# Reading a nanobody interface on a DUF2513 protein

The surface this nanobody covers combines helices with a neighbouring loop, and it places hydrophobic side chains close to charges of both signs. It belongs to our target, a DUF2513 domain-containing protein from Ligilactobacillus salivarius. All structures and all effects on binding described here are computed, not measured.

Target sequence: MTPENYFNLCNLLIKTINDFYIRDRDTLLLKIKNNDLIVTLSKEISPLMLEQQIDNILMDMINIGLINGSATSTKMRPIFTFRGLTSKGMEYISSINSNTIKNKMKKAIHDEGLPLTIPSLLKVLGKTIC

Starting nanobody: QVQLQESGGGLVQAGGSLRLSCAAAGRSVSDFTMGWFRQAPGKEREFVGTMRKILGSLYYADSVKGRFIISRDNAKNTVYLQMNSLKPEDTAVYYCAADKRDYLDGDDADYWGQGTQVTVSS

Folding the sequences together gives this model.
Amino acid sequence: MTPENYFNLCNLLIKTINDFYIRDRDTLLLKIKNNDLIVTLSKEISPLMLEQQIDNILMDMINIGLINGSATSTKMRPIFTFRGLTSKGMEYISSINSNTIKNKMKKAIHDEGLPLTIPSLLKVLGKTIC
Amino acid sequence: QVQLQESGGGLVQAGGSLRLSCAAAGRSVSDFTMGWFRQAPGKEREFVGTMRKILGSLYYADSVKGRFIISRDNAKNTVYLQMNSLKPEDTAVYYCAADKRDYLDGDDADYWGQGTQVTVSS
Repeated sequence: MTPENYFNLCNLLIKTINDFYIRDRDTLLLKIKNNDLIVTLSKEISPLMLEQQIDNILMDMINIGLINGSATSTKMRPIFTFRGLTSKGMEYISSINSNTIKNKMKKAIHDEGLPLTIPSLLKVLGKTIC
Repeated sequence: QVQLQESGGGLVQAGGSLRLSCAAAGRSVSDFTMGWFRQAPGKEREFVGTMRKILGSLYYADSVKGRFIISRDNAKNTVYLQMNSLKPEDTAVYYCAADKRDYLDGDDADYWGQGTQVTVSS
């Protein structure tokens, strides 16, 4: 997955959870399954690999404190519960709603090739806001 | 409620192929994670493979990877198991299963078919 596609995927996930009051992973996947990015990624890396990447992103967003929620491990995949965004998650959403900030982030990510992690993405955001 | 009916089992020589069908009635197969399981005589039922309902993700047991292919035909409301390069060890009753969750890994599926016998001779 390219850094830009990772950024776009992260934004799709957190915005969908926020905008549609998503409470669990399966409802999230149902909401986004026909999105152009999801369809494209499913063909490029396979549906299974995409699900694994989405699960990793969601787990990271909970752990770093963007999403209020929990993850429970099972044999096949984690089970998620979402209880909305944290204050930090809401600040992230507010920042990327600015097309100026979003486009500056896309350029920085493209030029530097940085993020396949949520911490790296937040570092790029911090530099862009300033 | 969904009712599942397997078909396509039979006797085949080692190295041969069979295609199993799982026809669903009552609800669309696209509403479920669909799975295939098998049980040889004197053994526990084992996982063969699954197609998750939301993104269509395919997941197979290591023993059948590269030889078995799950597919779906929504118009016929049917899920298939294409079994290639069959071995005597594949001899079992094959079961179709359906689950409302977006995963299926064990014997706790919501709905089961009655099974179809596959026998692979040397």

Numbering is sequential along each chain and follows no antibody scheme. At the outset, the binder's CDR2 loop lies mainly against the helices, while CDR3 reaches both the target's helical Arg25 and Asp26 and its loop residues Met76 and Arg77. Each candidate adds one mutation to the running best, initially the starting nanobody.

## 1. Leucine 104 to phenylalanine

Leu104, in CDR3, only grazes the target's Met76. Assessed against the target, the phenylalanine variant shows a predicted loss in affinity and is dropped.

The ring finds no lasting partner, and binder Ile54 loses contact with target Lys33. The extra bulk may disturb how the nanobody sits.

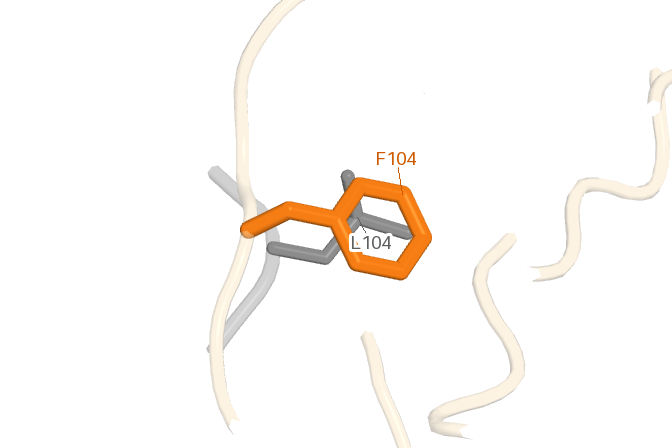
Leucine 104 to phenylalanine, with the old side chain gray and the new one orange; target residues, blue in close-ups, are too distant to appear here. Only one of the repeated predictions is pictured each time, with dashes for its possible hydrogen bonds; the text goes by what most predictions agree on, which may be fewer bonds.

## 2. Aspartate 102 to serine

Asp102, in CDR3, forms a salt bridge with target Arg25 and a backbone hydrogen bond to target Asp26, although its charge lies near the target's acidic Asp26 and Glu51. Given serine, the candidate is expected to fall short of the running best in binding, so aspartate stays.

Ser102 hydrogen-bonds to target Asp26, and binder Ser57 gains a bond to the backbone of target Leu48. Losing the salt bridge apparently outweighs any relief from repulsion.

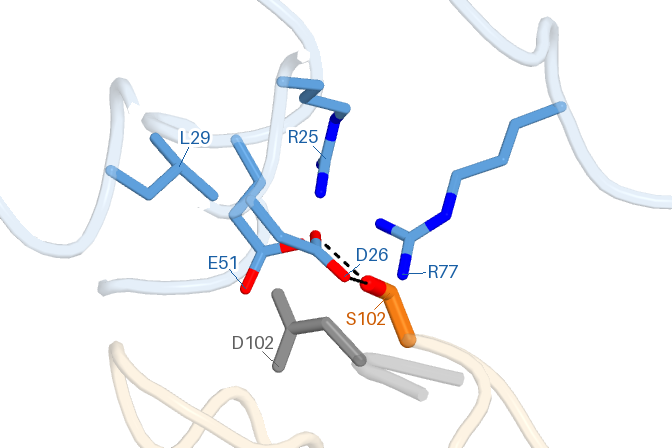
Aspartate 102 to serine, near target Arg25, Asp26, Glu51 and Arg77.

## 3. Isoleucine 54 to methionine

Ile54, in CDR2, rests against the target's helical Asp26, Leu29, Leu30 and Lys33. With methionine there, affinity will probably decrease sharply, and the mutation is discarded.

No reliable binding arrangement emerges. Perhaps a long, flexible chain cannot reproduce the fit of compact, branched isoleucine.

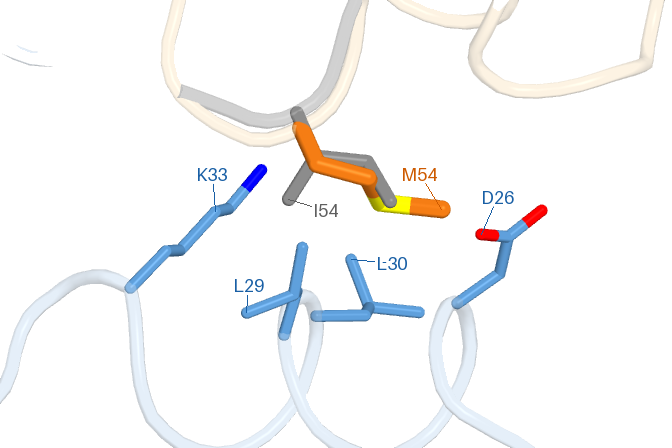
Isoleucine 54 to methionine, beside target Asp26, Leu29, Leu30 and Lys33.

## 4. Tyrosine 59 to isoleucine

Tyr59, in CDR2, lies against target Met76. Here isoleucine raises predicted binding, and this candidate becomes the running best.

Ile59 meets target Leu48 instead, while binder Ser57 gains a hydrogen bond to that leucine's backbone. A smaller side chain may let CDR2 settle against the helix.

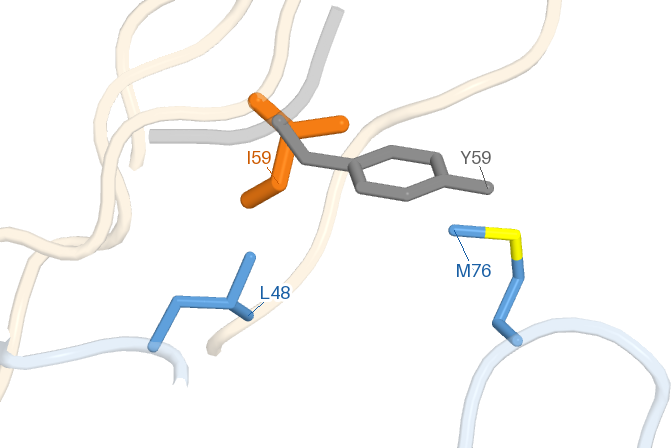
Tyrosine 59 to isoleucine, with target Leu48 and Met76.

## 5. Isoleucine 54 to phenylalanine

Binder Ile54 now touches the target's Asp26, Leu29 and Leu30. The phenylalanine variant is predicted to bind much less strongly and is set aside.

The nanobody cannot be placed with confidence. Since phenylalanine and methionine are both hydrophobic, the likely difficulty is shape.

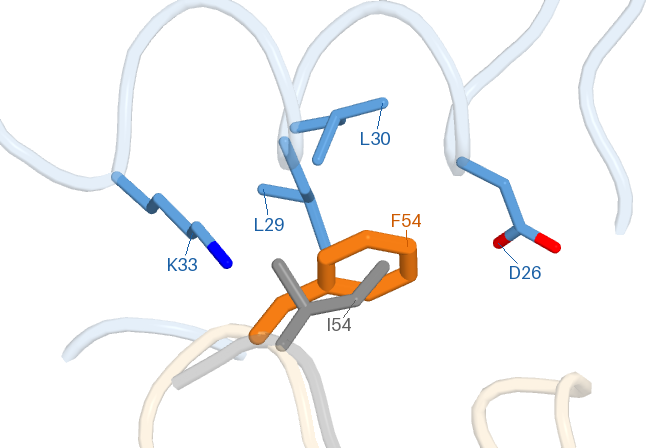
Isoleucine 54 to phenylalanine, beside target Asp26, Leu29, Leu30 and Lys33.

## 6. Aspartate 105 to serine

Asp105, in CDR3, leans on target Met76. Evaluated against the target, the serine variant shows essentially no change in computed affinity, and the running best keeps aspartate.

Serine preserves the same contact, which suggests that this packing needs no charge.

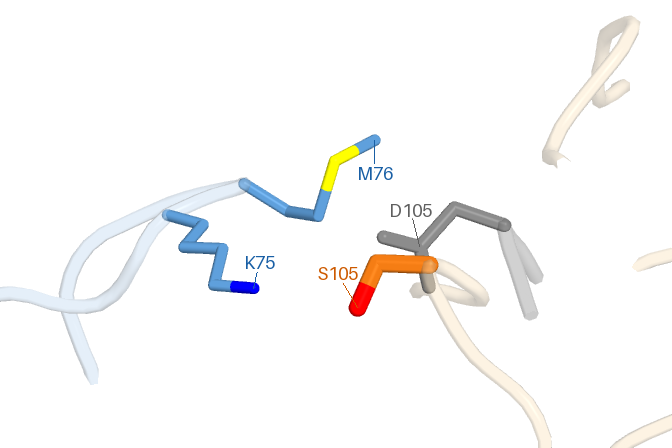
Aspartate 105 to serine, with target Lys75 and Met76.

## 7. Arginine 52 to tyrosine

Arg52, in CDR2, makes a salt bridge with target Glu51 but sits near the target's positive Arg25 and Arg77. Given tyrosine, the candidate is expected to surpass the running best in binding, and it takes over.

Tyr52 packs against target Arg77, plausibly replacing repulsion with a favorable pairing of ring and cation. Binder Asp102 gains backbone hydrogen bonds to target Asp26 and Arg77, and the nanobody's framework Phe47 reaches target Met76. Meanwhile, binder Ile59 lets go of target Leu48, and binder Asp105 of target Met76.

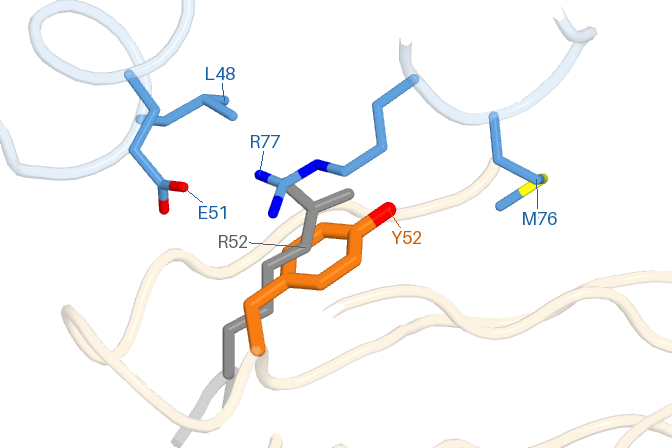
Arginine 52 to tyrosine, among target Leu48, Glu51, Met76 and Arg77.

## 8. Leucine 104 to glutamine

Binder Leu104 still just brushes target Met76. With glutamine in its place, affinity is expected to decrease steeply, so leucine remains.

Gln104 hydrogen-bonds to the backbone of target Ser73, and the nanobody shifts. Its Thr33 and Phe37 meet the target loop, and its Phe47 moves from target Met76 to Lys75. On the helices, binder Leu55 loses target Lys33, and binder Ser57 stops packing against target Pro47. The new bond may come at the price of a poorer overall fit.

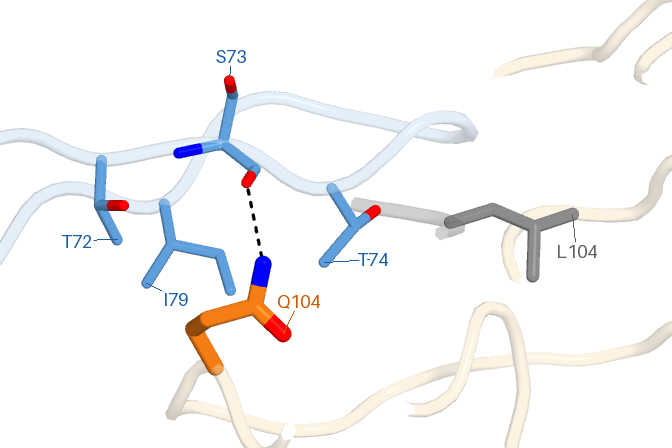
Leucine 104 to glutamine, with the old binder laid onto the new pose, near target Thr72, Ser73, Thr74 and Ile79.

## 9. Tyrosine 52 to glycine

Binder Tyr52 lies against target Arg77. Here glycine greatly lowers modelled binding and is not kept.

Gly52 has no stable target contact. Binder Ser57 trades its bonds to the backbone of target Pro47 and Leu48 for one to Arg77, and binder Ile59 and Asp105 replace Phe47 against target Met76. These adjustments apparently cannot make up for the missing ring, and glycine may also loosen CDR2.

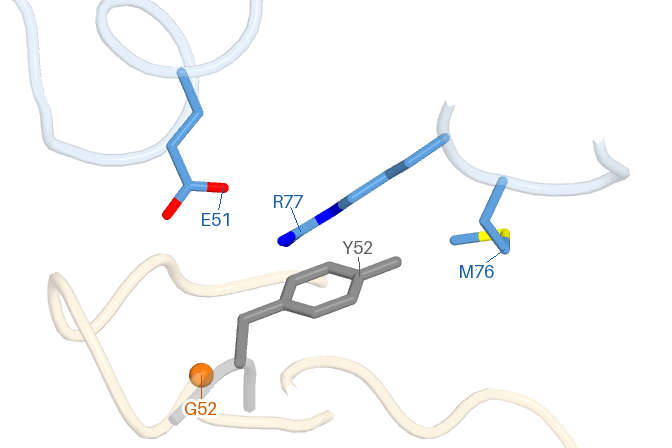
Tyrosine 52 to glycine, with target Glu51, Met76 and Arg77.

## 10. Isoleucine 54 to leucine

In the running best, Ile54 contacts target Asp26, Leu29, Leu30 and Lys33. The leucine variant probably binds far less strongly, so isoleucine is retained.

There is no dependable pose to inspect. Leucine matches isoleucine in size but branches one carbon farther from the backbone, so the branch point itself seems to matter.

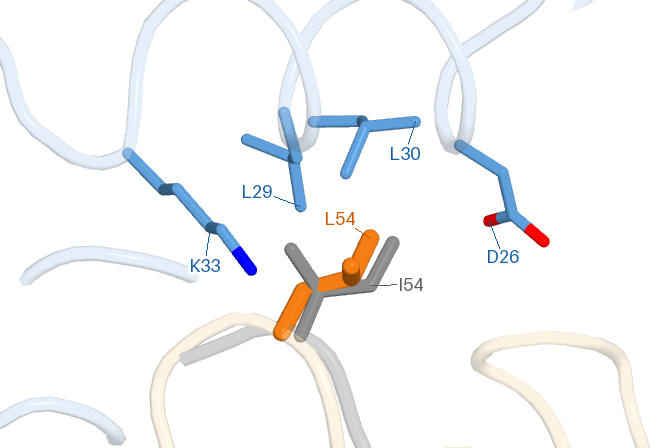
Isoleucine 54 to leucine, beside target Asp26, Leu29, Leu30 and Lys33.

## 11. Leucine 55 to histidine

Leu55, in CDR2, nestles against target Lys33 and Glu51. Set against the target, the histidine variant shows a large predicted loss in affinity and is dropped.

Its placement is uncertain. Lysine and glutamate carry their charges on nonpolar stems, which may suit leucine better than a polar ring.

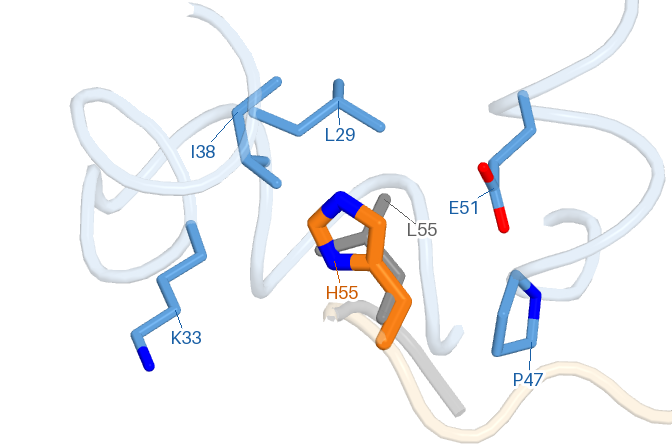
Leucine 55 to histidine, with the variant laid onto the earlier design's pose, near target Lys33, Ile38 and Glu51.

## 12. Aspartate 102 to histidine

Binder Asp102 now forms salt bridges with target Arg25 and Arg77, alongside its backbone hydrogen bonds. Given histidine, the candidate is expected to fall far short of the running best in binding, and it goes no further.

No convincing complex results. A bulkier, mostly neutral ring presumably cannot replace a carboxylate between arginines.

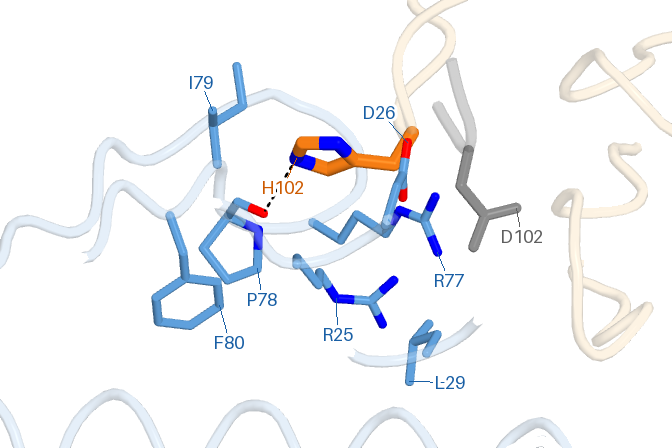
Aspartate 102 to histidine, with target residues including Arg25, Asp26 and Arg77.

## 13. Isoleucine 59 to glutamate

Binder Ile59 has by now no persistent partner on the target. With glutamate there, affinity is predicted to increase, and the mutation is carried forward.

Glu59 packs against target Leu48, while binder Ser57 loses its bonds to the backbone of target Pro47 and Leu48. No salt bridge to Glu59 appears. As in candidate 4, reaching Leu48 may be what helps, though the contacts explain the gain only partly.

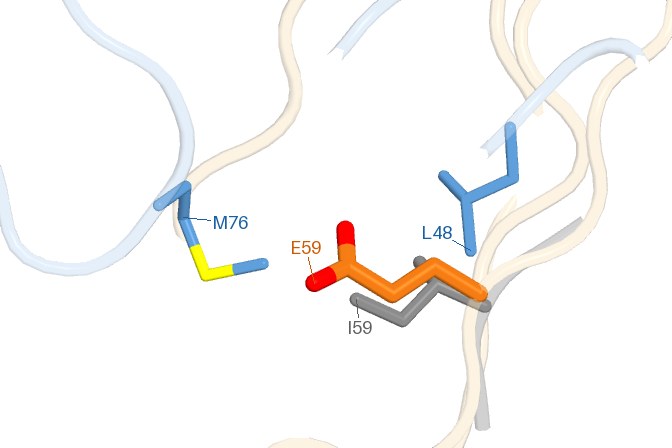
Isoleucine 59 to glutamate, with target Leu48 and Met76.

## 14. Serine 57 to aspartate

Ser57, in CDR2, sits against target Pro47 and Leu48 and hydrogen-bonds to target Glu51. Here aspartate lowers computed binding severely, so serine stays.

The model settles on no trustworthy pose. Replacing a hydroxyl donor with a negative charge beside that glutamate likely turns attraction into repulsion.

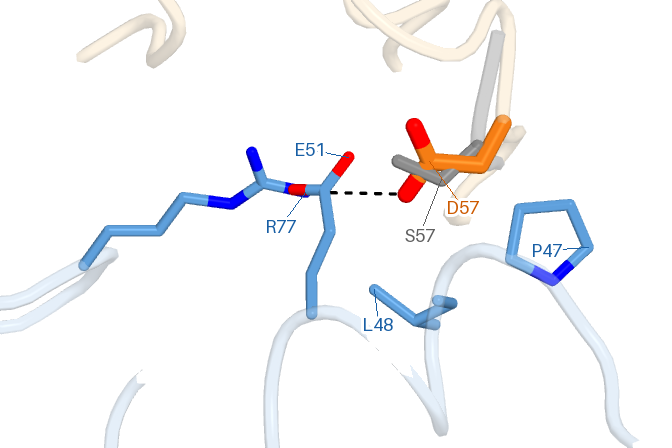
Serine 57 to aspartate, among target Pro47, Leu48, Glu51 and Arg77.

## 15. Aspartate 105 to tyrosine

Binder Asp105 now makes a salt bridge with target Lys75. The tyrosine variant is predicted to bind less strongly and is not adopted.

The ring lies on target Lys75 and Met76, while binder Tyr103 loses its own contact with Met76. Serine was tolerated before this salt bridge appeared, so the cost could reflect lost charge, added bulk or both.

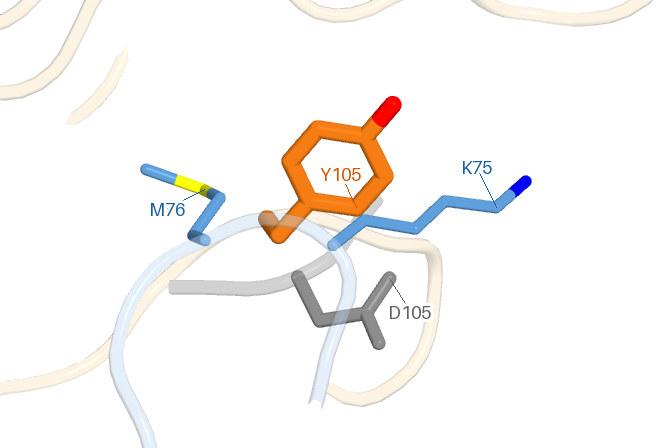
Aspartate 105 to tyrosine, with target Lys75 and Met76.

## 16. Aspartate 102 to glutamate

Binder Asp102 still bridges target Arg25 and Arg77. Modelled against the target, the glutamate variant shows a large loss in affinity, and the running best stands.

Glu102 keeps the salt bridge to target Arg77 and the backbone bond to target Asp26, against which it also packs. However, the bridge to Arg25 and the backbone bond to Arg77 disappear, and binder Tyr103 comes off Arg77. The extra methylene probably misplaces the charge.

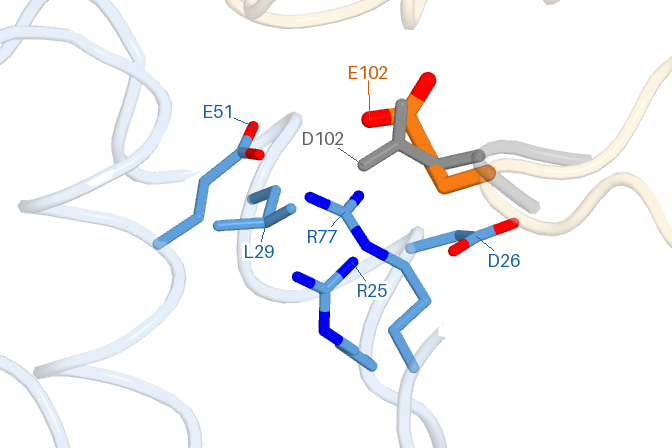
Aspartate 102 to glutamate, near target Arg25, Asp26, Glu51 and Arg77.

## What this target wants from a binder

The overall best is candidate 13, predicted to bind far better than the start. It carries arginine 52 to tyrosine and tyrosine 59 to glutamate, the latter reached through isoleucine.

Final nanobody: QVQLQESGGGLVQAGGSLRLSCAAAGRSVSDFTMGWFRQAPGKEREFVGTMYKILGSLEYADSVKGRFIISRDNAKNTVYLQMNSLKPEDTAVYYCAADKRDYLDGDDADYWGQGTQVTVSS

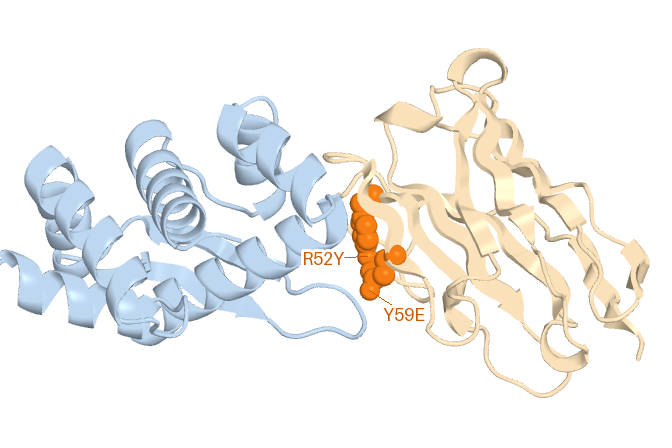
The final complex, with the target pale blue, the binder pale orange and its changed side chains, Tyr52 and Glu59, as orange spheres.

Along the helices, the predictions favor closely fitting CDR2 side chains. These are isoleucine at 54 against target Asp26, Leu29, Leu30 and Lys33, leucine at 55 against target Lys33, Ile38 and Glu51, and a small hydrogen-bond donor at 57 for Glu51. They also favor a side chain at 59 that reaches target Leu48, as glutamate does.

Toward the target loop, they favor an aromatic ring at binder position 52 against Arg77, and a short acidic side chain at 102 that engages both Arg25 and Arg77. In the confidently modelled final interface, binder Phe47 and Tyr103 cover target Met76, and binder Asp105 and Asp107 pair with target Lys75, although of these only position 105 is tested by mutation.

The predictions argue against reshaping binder Ile54, putting a polar ring at 55 or an acid at 57, removing the ring at 52, neutralizing or lengthening Asp102, and adding a large ring at 105. They also favor keeping Leu104, which shows that a residue with little target contact is not necessarily free to change.